User: The target is an RNA-binding S4 domain-containing protein from Actinomycetota, or possibly one domain of it: MASDEGPTRIDSWIWSVRLTKTRSLAAAACRAGHVRVNGERVKPAHGVRNGDEVRLRHAGRERIVVVSRLVRKRVGAAIAAECFVDNSPPAPPREEVPVVGHRDRGTGRPTKRDRREIDQLRGGR

The starting design is a 66-residue minibinder: GESEDEINDRLDRRIGRQIARRVRQAEEENAGASEEERHRAISPVIQYFERRFDEEWARALAEAAQ

A model of the two together, with the target as the first chain:
Amino acid sequence: MASDEGPTRIDSWIWSVRLTKTRSLAAAACRAGHVRVNGERVKPAHGVRNGDEVRLRHAGRERIVVVSRLVRKRVGAAIAAECFVDNSPPAPPREEVPVVGHRDRGTGRPTKRDRREIDQLRGGR
Amino acid sequence: GESEDEINDRLDRRIGRQIARRVRQAEEENAGASEEERHRAISPVIQYFERRFDEEWARALAEAAQ
């Protein structure tokens, strides 16, 4: 059954499980070489399967997840959390502005409680 | 007011078209380049739109709370 309904695209899956806020950012990340599946850079249309390791560089951090369920529509945060095993390293500190090299305002998500409430309103990304 | 998901969908539709257009433009401008060079041309576009989306998101969320 896995191959008969057409492949689940990596860009669609990344967005569907809320690893990016928009579909276009997921596709763009693939095109920029910011997405690896099982160690290899992939095109946006790459077919993802259960058990694949997906590495995504997005919003100033790296996400490392193992696919546990394929979905084809953007799901709520609770369901999204069930779609992968999260092996990501912790988010980088906000004082990494020199690492990004410009007048960055720290585009990464703050870890403080008040920012957590805003993230909940955004569906946990 | 407008819900968080409704704000996300609205911004995704508007900003997503801009992202897609700019990525295609970068790819076309680098059509003869190596895959690595094309990737490098697209990365700044992503970084710009990641920041822009966050700024517009924060503004829209604040407006919805009024």

Where do they meet?

Reply: The binder's first helix lies along target residues T22 to L25 and R31. Its second helix runs past the target's A28, A32 and H34 toward H58, A59 and K21. The site mixes small hydrophobic side chains with polar and positively charged ones. All structures and outcomes here come from comparing computed predictions, and none is measured.

User: The first round is E36→Q, in the second helix, where the glutamate forms a salt bridge with target R41. What happens?

Reply: Predicted affinity is about the same, so the starting design stays. Q36 has no stable partner, the binder shifts, and its I46 gains contact with target H34. The salt bridge seems dispensable, or the new packing makes up for it.

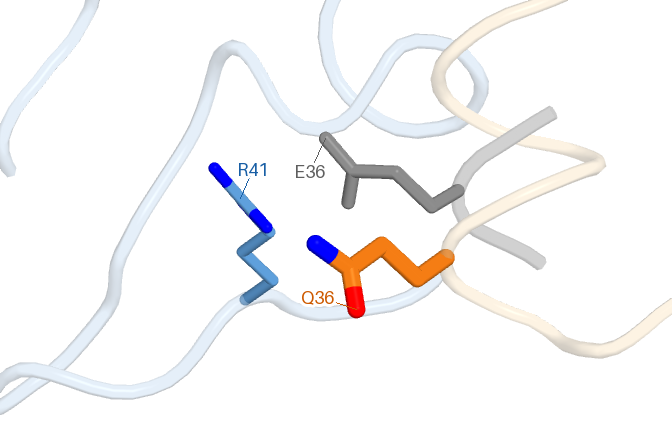
E36→Q near target R41, with the old side chain gray, the new one orange and target residues blue. These views use one predicted model apiece and draw its polar contacts as dashes; a bond that most other predictions lack is treated as absent in the text.

User: What about E50→D? In the second helix, E50 rests against target H58 and hydrogen-bonds to it and to the A59 backbone.

Reply: Predicted affinity rises, making this the best design so far. In a shifted pose, D50 keeps a hydrogen bond to H58 and engages target K21 through packing, a salt bridge and a backbone hydrogen bond. Binder E35 also pairs with target R41. The shorter side chain may simply fit this spot better.

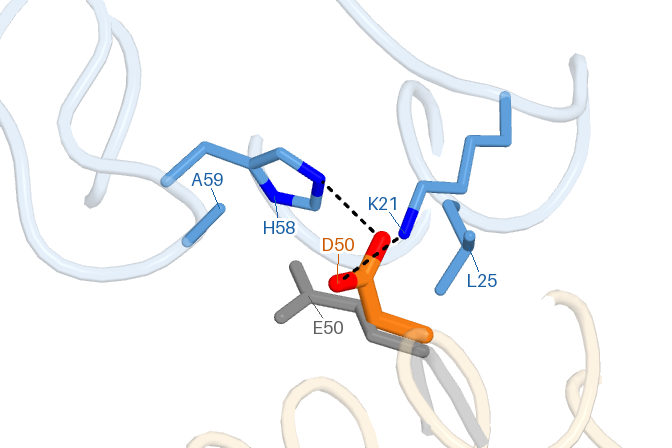
E50→D among target K21, L25, H58 and A59, with the old binder overlaid on the new pose.

User: D50 now links target K21 and H58. How does D50→I do?

Reply: It scores level with the best design so far, and D50 stays. The binder moves, and I50 packs against target L25, H58 and A59. Hydrophobic contact can apparently stand in for the polar bonds.

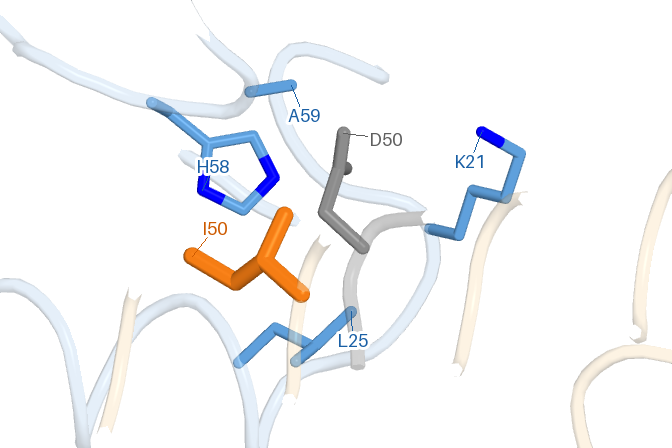
D50→I beside target K21, L25, H58 and A59.

User: And D50→T, replacing the same link to K21 and H58?

Reply: Again predicted affinity holds steady, and D50 is kept. T50 only grazes target L25, H58 and A59, and as the pose shifts, binder E36 takes over from E35 in pairing with target R41. A charge at position 50 seems optional in this design.

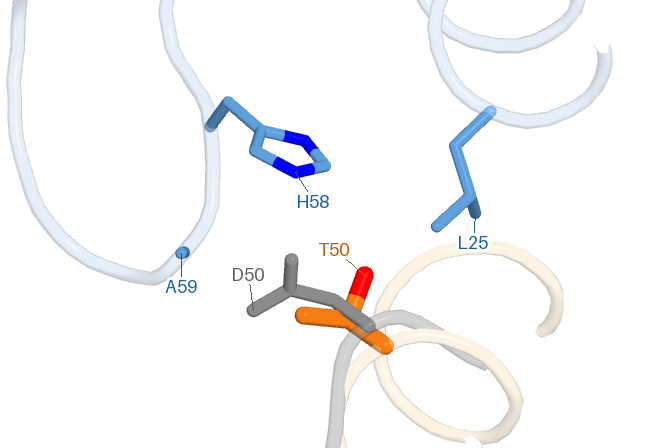
D50→T with target L25, H58 and A59, the old binder superimposed on the new pose.

User: I42, in the second helix, sits against target R31 and A32. What does I42→F do?

Reply: Predicted affinity falls, so I42 remains. F42 packs against A32 alone, and the binder shifts. Its D12 loses a hydrogen bond to the target's R23 backbone, and its H39 loses contact with A32. The ring is probably too bulky for the helix to sit as before.

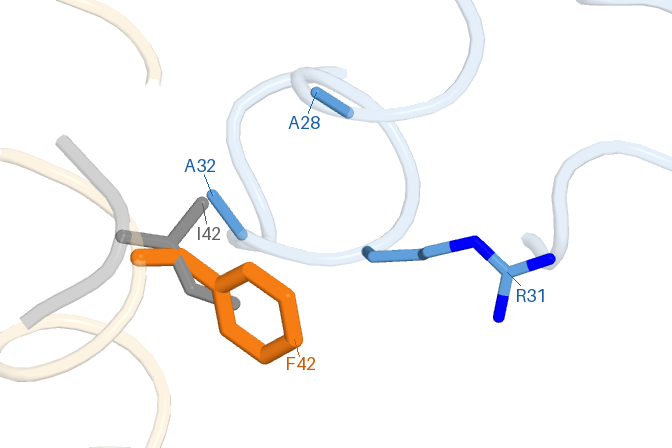
I42→F facing target A28, R31 and A32.

User: One turn along, I46 rests on target A28. What about I46→H?

Reply: By the model, this variant is far less likely to bind, and it is dropped. The binder takes a different pose, with H46 just brushing target H58. A polar ring is probably a poor cover for the small hydrophobic patch around A28.

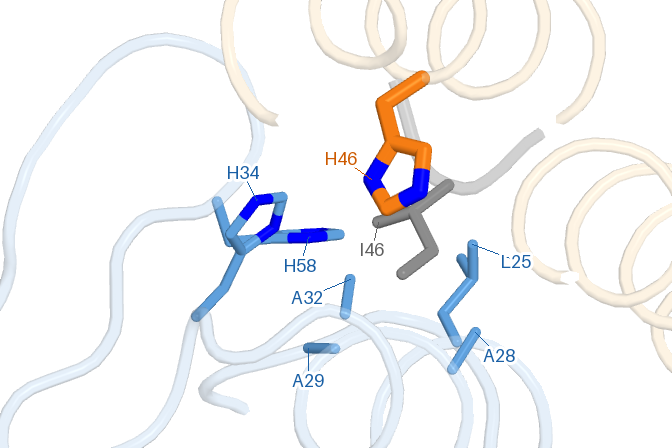
I46→H with target L25, A28, A29, A32, H34 and H58.

User: And if that isoleucine over target A28 becomes an acid, I46→D?

Reply: It scores far below the best design so far. D46 hydrogen-bonds to target H58 and the A59 backbone, but in a different pose. Both replacements suggest that the original arrangement depends on a nonpolar side chain here, and I46 stays.

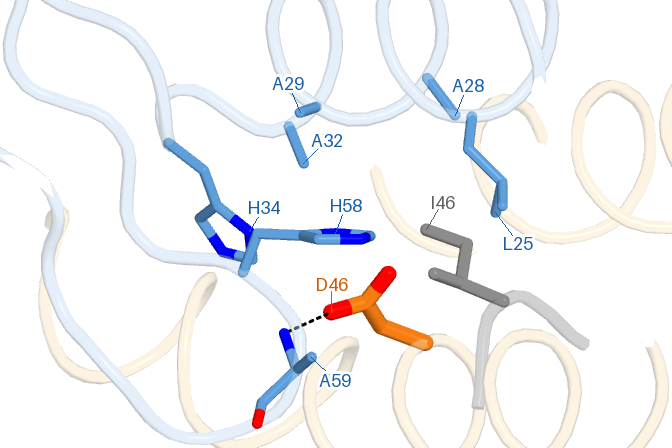
I46→D amid target residues including A28, H58 and A59.

User: In the first helix, D12 touches target T22, hydrogen-bonds to the R23 backbone and forms a salt bridge with R23. What comes of D12→N?

Reply: Predicted affinity rises sharply, and N12 is carried forward alongside D50. The salt bridge goes, but N12 keeps the other contacts and adds packing against target W15, while binder N8 settles against target R74. Asparagine has nearly the shape of aspartate, and its neutral amide may be easier to tuck beside an aromatic ring.

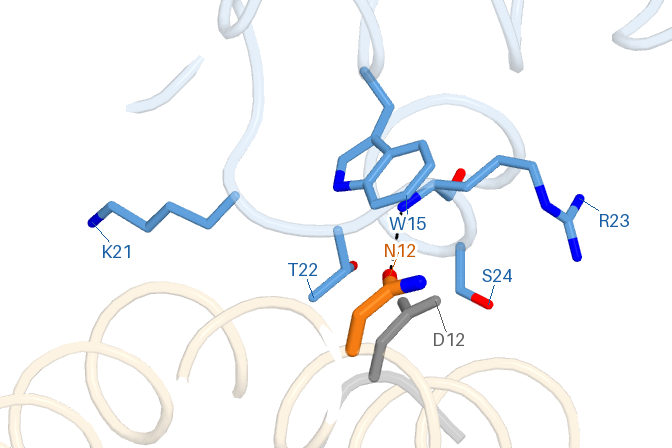
D12→N with target W15, K21, T22, R23 and S24.

User: D54, in the second helix, has a salt bridge to target K21. How does D54→E compare?

Reply: Predicted affinity falls steeply, so D54 is retained. E54 finds no lasting contact, and binder D50 stops packing against K21. Since the charge is unchanged, the extra length probably puts the acid in the wrong place.

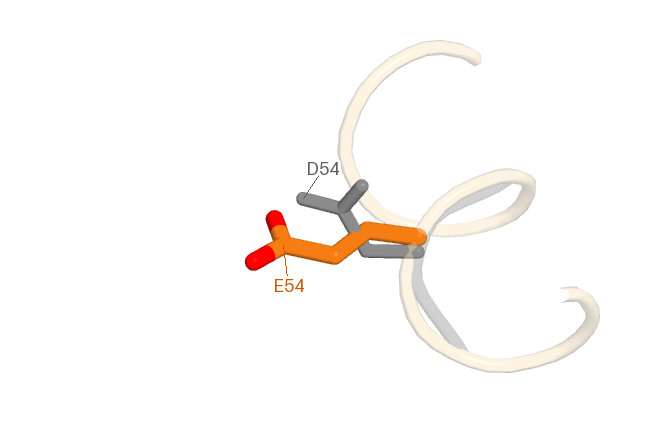
D54→E, with the old binder overlaid on the new pose and no target residue near enough to draw.

User: F49, on the same helix, only skims target L25. What about F49→I?

Reply: The variant is far less likely to bind, by the model, and F49 stays. No reliable pose emerges, and the light contact with L25 doesn't explain so large an effect. The ring might support the binder's own fold.

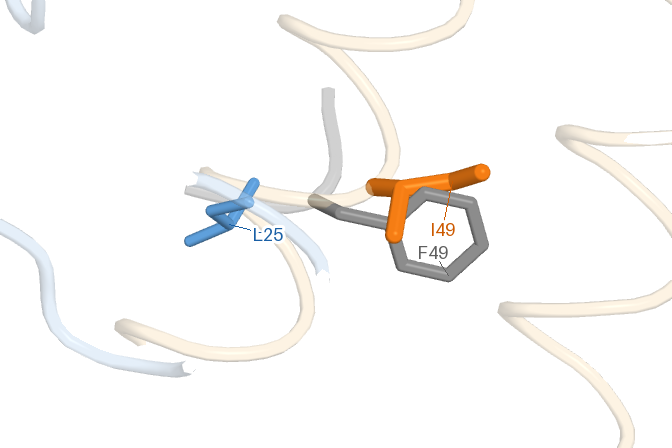
F49→I near target L25, with the variant placed on the earlier design's pose.

User: A20, in the first helix, has no consistent contact with the target. What does A20→D bring?

Reply: It scores above the best design so far, so D20 joins N12 and D50. The pose adjusts, and D20 hydrogen-bonds to target S24. The carboxylate probably helps by reaching a polar partner that alanine's methyl group cannot bond with.

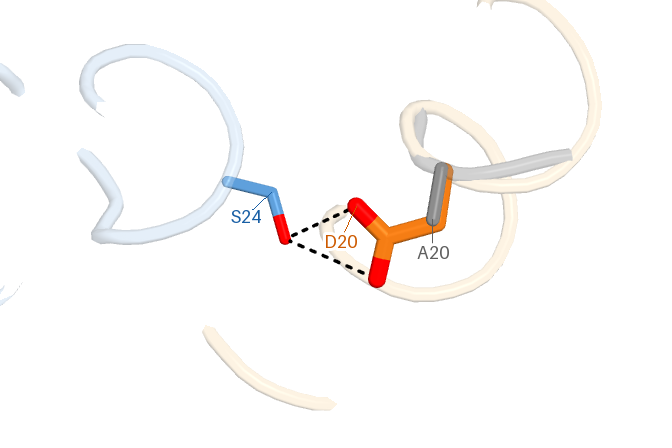
A20→D beside target S24, with the old binder superimposed on the new pose.

User: In this design, D50 packs and pairs with target K21 and hydrogen-bonds to H58. How does D50→Q fare?

Reply: Predicted affinity falls, and D50 stays. The binder shifts, leaving Q50 against target A59 alone. Lost charge is unlikely to be the whole reason, since isoleucine and threonine are tolerated in earlier rounds. Glutamine's longer, more flexible chain may matter more.

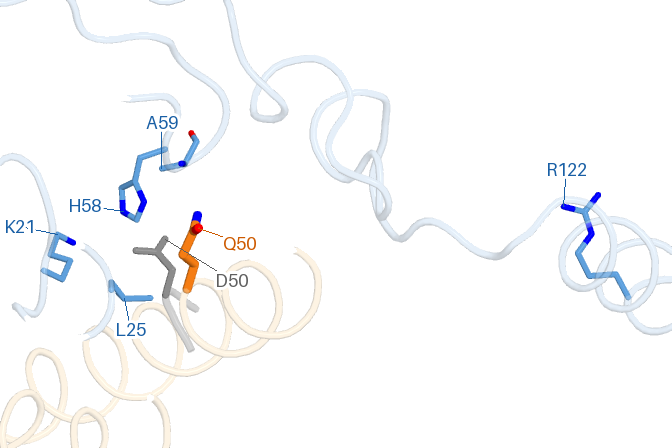
D50→Q with target K21, L25, H58, A59 and R122.

User: V23, in the first helix, lightly touches target A28 and R31. What happens with V23→L?

Reply: This one scores below the best design so far and is set aside. L23 packs against A28, but the pose moves, and binder D50 loses its packing with target K21 and its hydrogen bond to H58. Extra bulk here seems to disturb contacts farther along the interface.

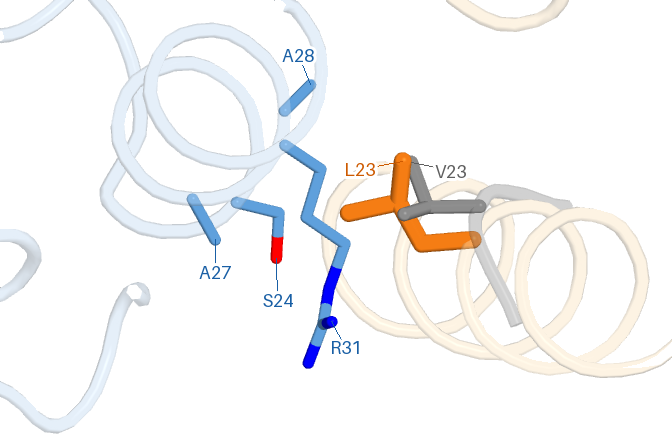
V23→L near target S24, A27, A28 and R31, with the old binder overlaid on the new pose.

User: What if the aspartate between target K21 and H58 returns to the starting residue, D50→E?

Reply: By the model, the design is less likely to bind, so D50 remains. In a shifted pose, E50 packs against target L25 and H58 and hydrogen-bonds to H58 and the A59 backbone, but leaves K21. This agrees with the second round and with glutamine: long polar side chains seem to fit less well than compact residues.

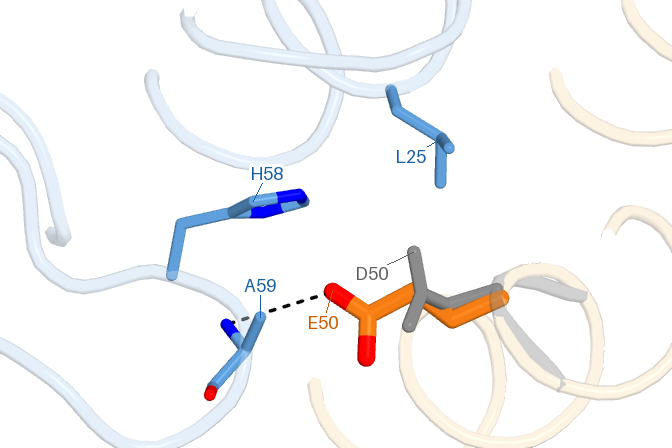
D50→E with target L25, H58 and A59, the old binder laid over the new pose.

User: D54→M also replaces an aspartate that forms a salt bridge with target K21. What is the result?

Reply: Predicted affinity falls, and D54 is kept. M54 lies against K21 but cannot pair with its charge, and binder N8 loses its hydrogen bond and packing with target R74. Together with the glutamate result, this suggests that position 54 needs both a negative charge and a short reach.

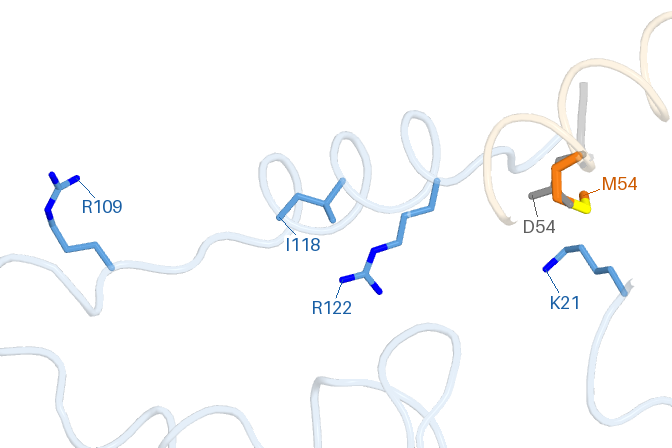
D54→M with target K21, R109, I118 and R122.

User: N12 sits against target W15 and T22 and bonds to the R23 backbone. What about N12→K?

Reply: It scores far below the best design so far, which keeps N12. Of those contacts, K12 retains only T22, and its positive charge comes close to target R74. The pose shifts, and binder N8 loses its hold on both R74 and the target's K21 backbone. Charge repulsion is a likely cause.

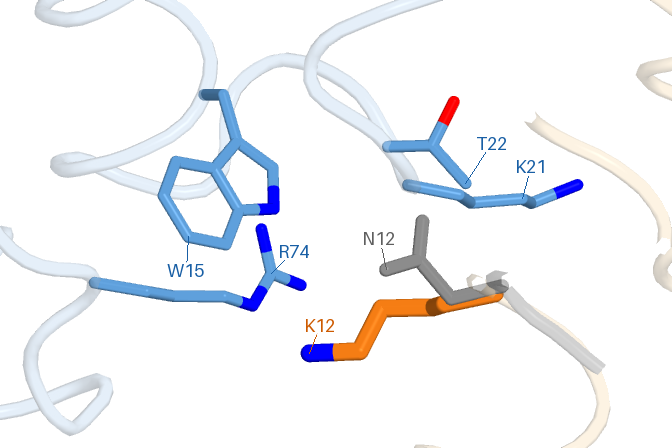
N12→K among target W15, K21, T22 and R74, with the old binder overlaid on the new pose.

User: N8, in the first helix, hydrogen-bonds to the target's K21 backbone and to R74, which it also packs against. How does N8→Q do?

Reply: Predicted affinity rises, and Q8 is kept. It preserves the K21 backbone bond and the R74 packing, but not the hydrogen bond to R74. The contacts don't explain the gain, though a longer amide might reach the backbone more comfortably.

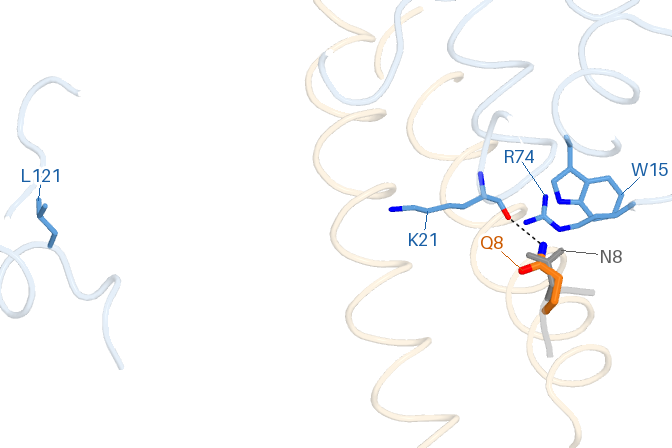
N8→Q with target W15, K21, R74 and L121.

User: Which design is best overall?

Reply: The one carrying N8→Q/D12→N/A20→D/E50→D: GESEDEIQDRLNRRIGRQIDRRVRQAEEENAGASEEERHRAISPVIQYFDRRFDEEWARALAEAAQ

Its predicted affinity is far above that of the starting design, and its interface is modelled with confidence.

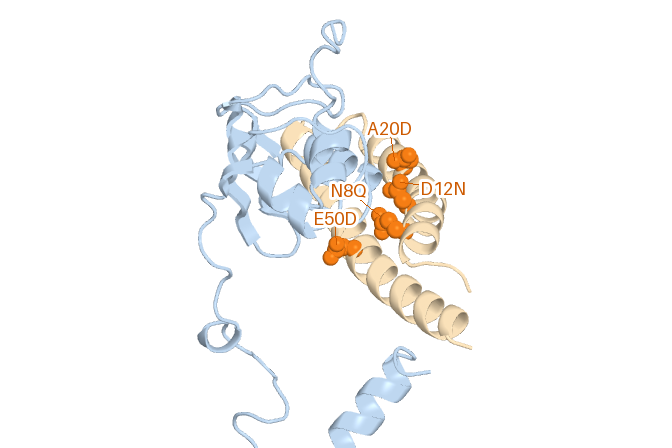
The final complex, with the target pale blue, the binder pale orange and the side chains that differ from the start as orange spheres.

User: So what does this target want from a binder?

Reply: On the first helix, the predictions favor neutral amides at positions 8 and 12: glutamine against target R74 and asparagine against W15 and T22, each bonding to the target's backbone. Binder I19 covers target S24 and L25, and an aspartate at 20 adds a hydrogen bond to S24.

On the second helix, they favor isoleucines at 42 and 46 over the target's A28, A29 and A32, and phenylalanine at 49 despite its slight contact. Position 54 does best with aspartate, paired with target K21. Position 50 prefers a compact residue: aspartate links target K21 and H58, though isoleucine and threonine match it in an earlier design. Binder E27, H39, S43 and F53 also contact the target, but like I19 they are never varied, so their preferences are unknown.

The predictions argue against lysine at 12, extra bulk at 23 or 42, polar residues at 46, and long polar side chains at 50 or 54. Although the site is rich in positive charge, they favor an acid only where its length and surroundings suit it.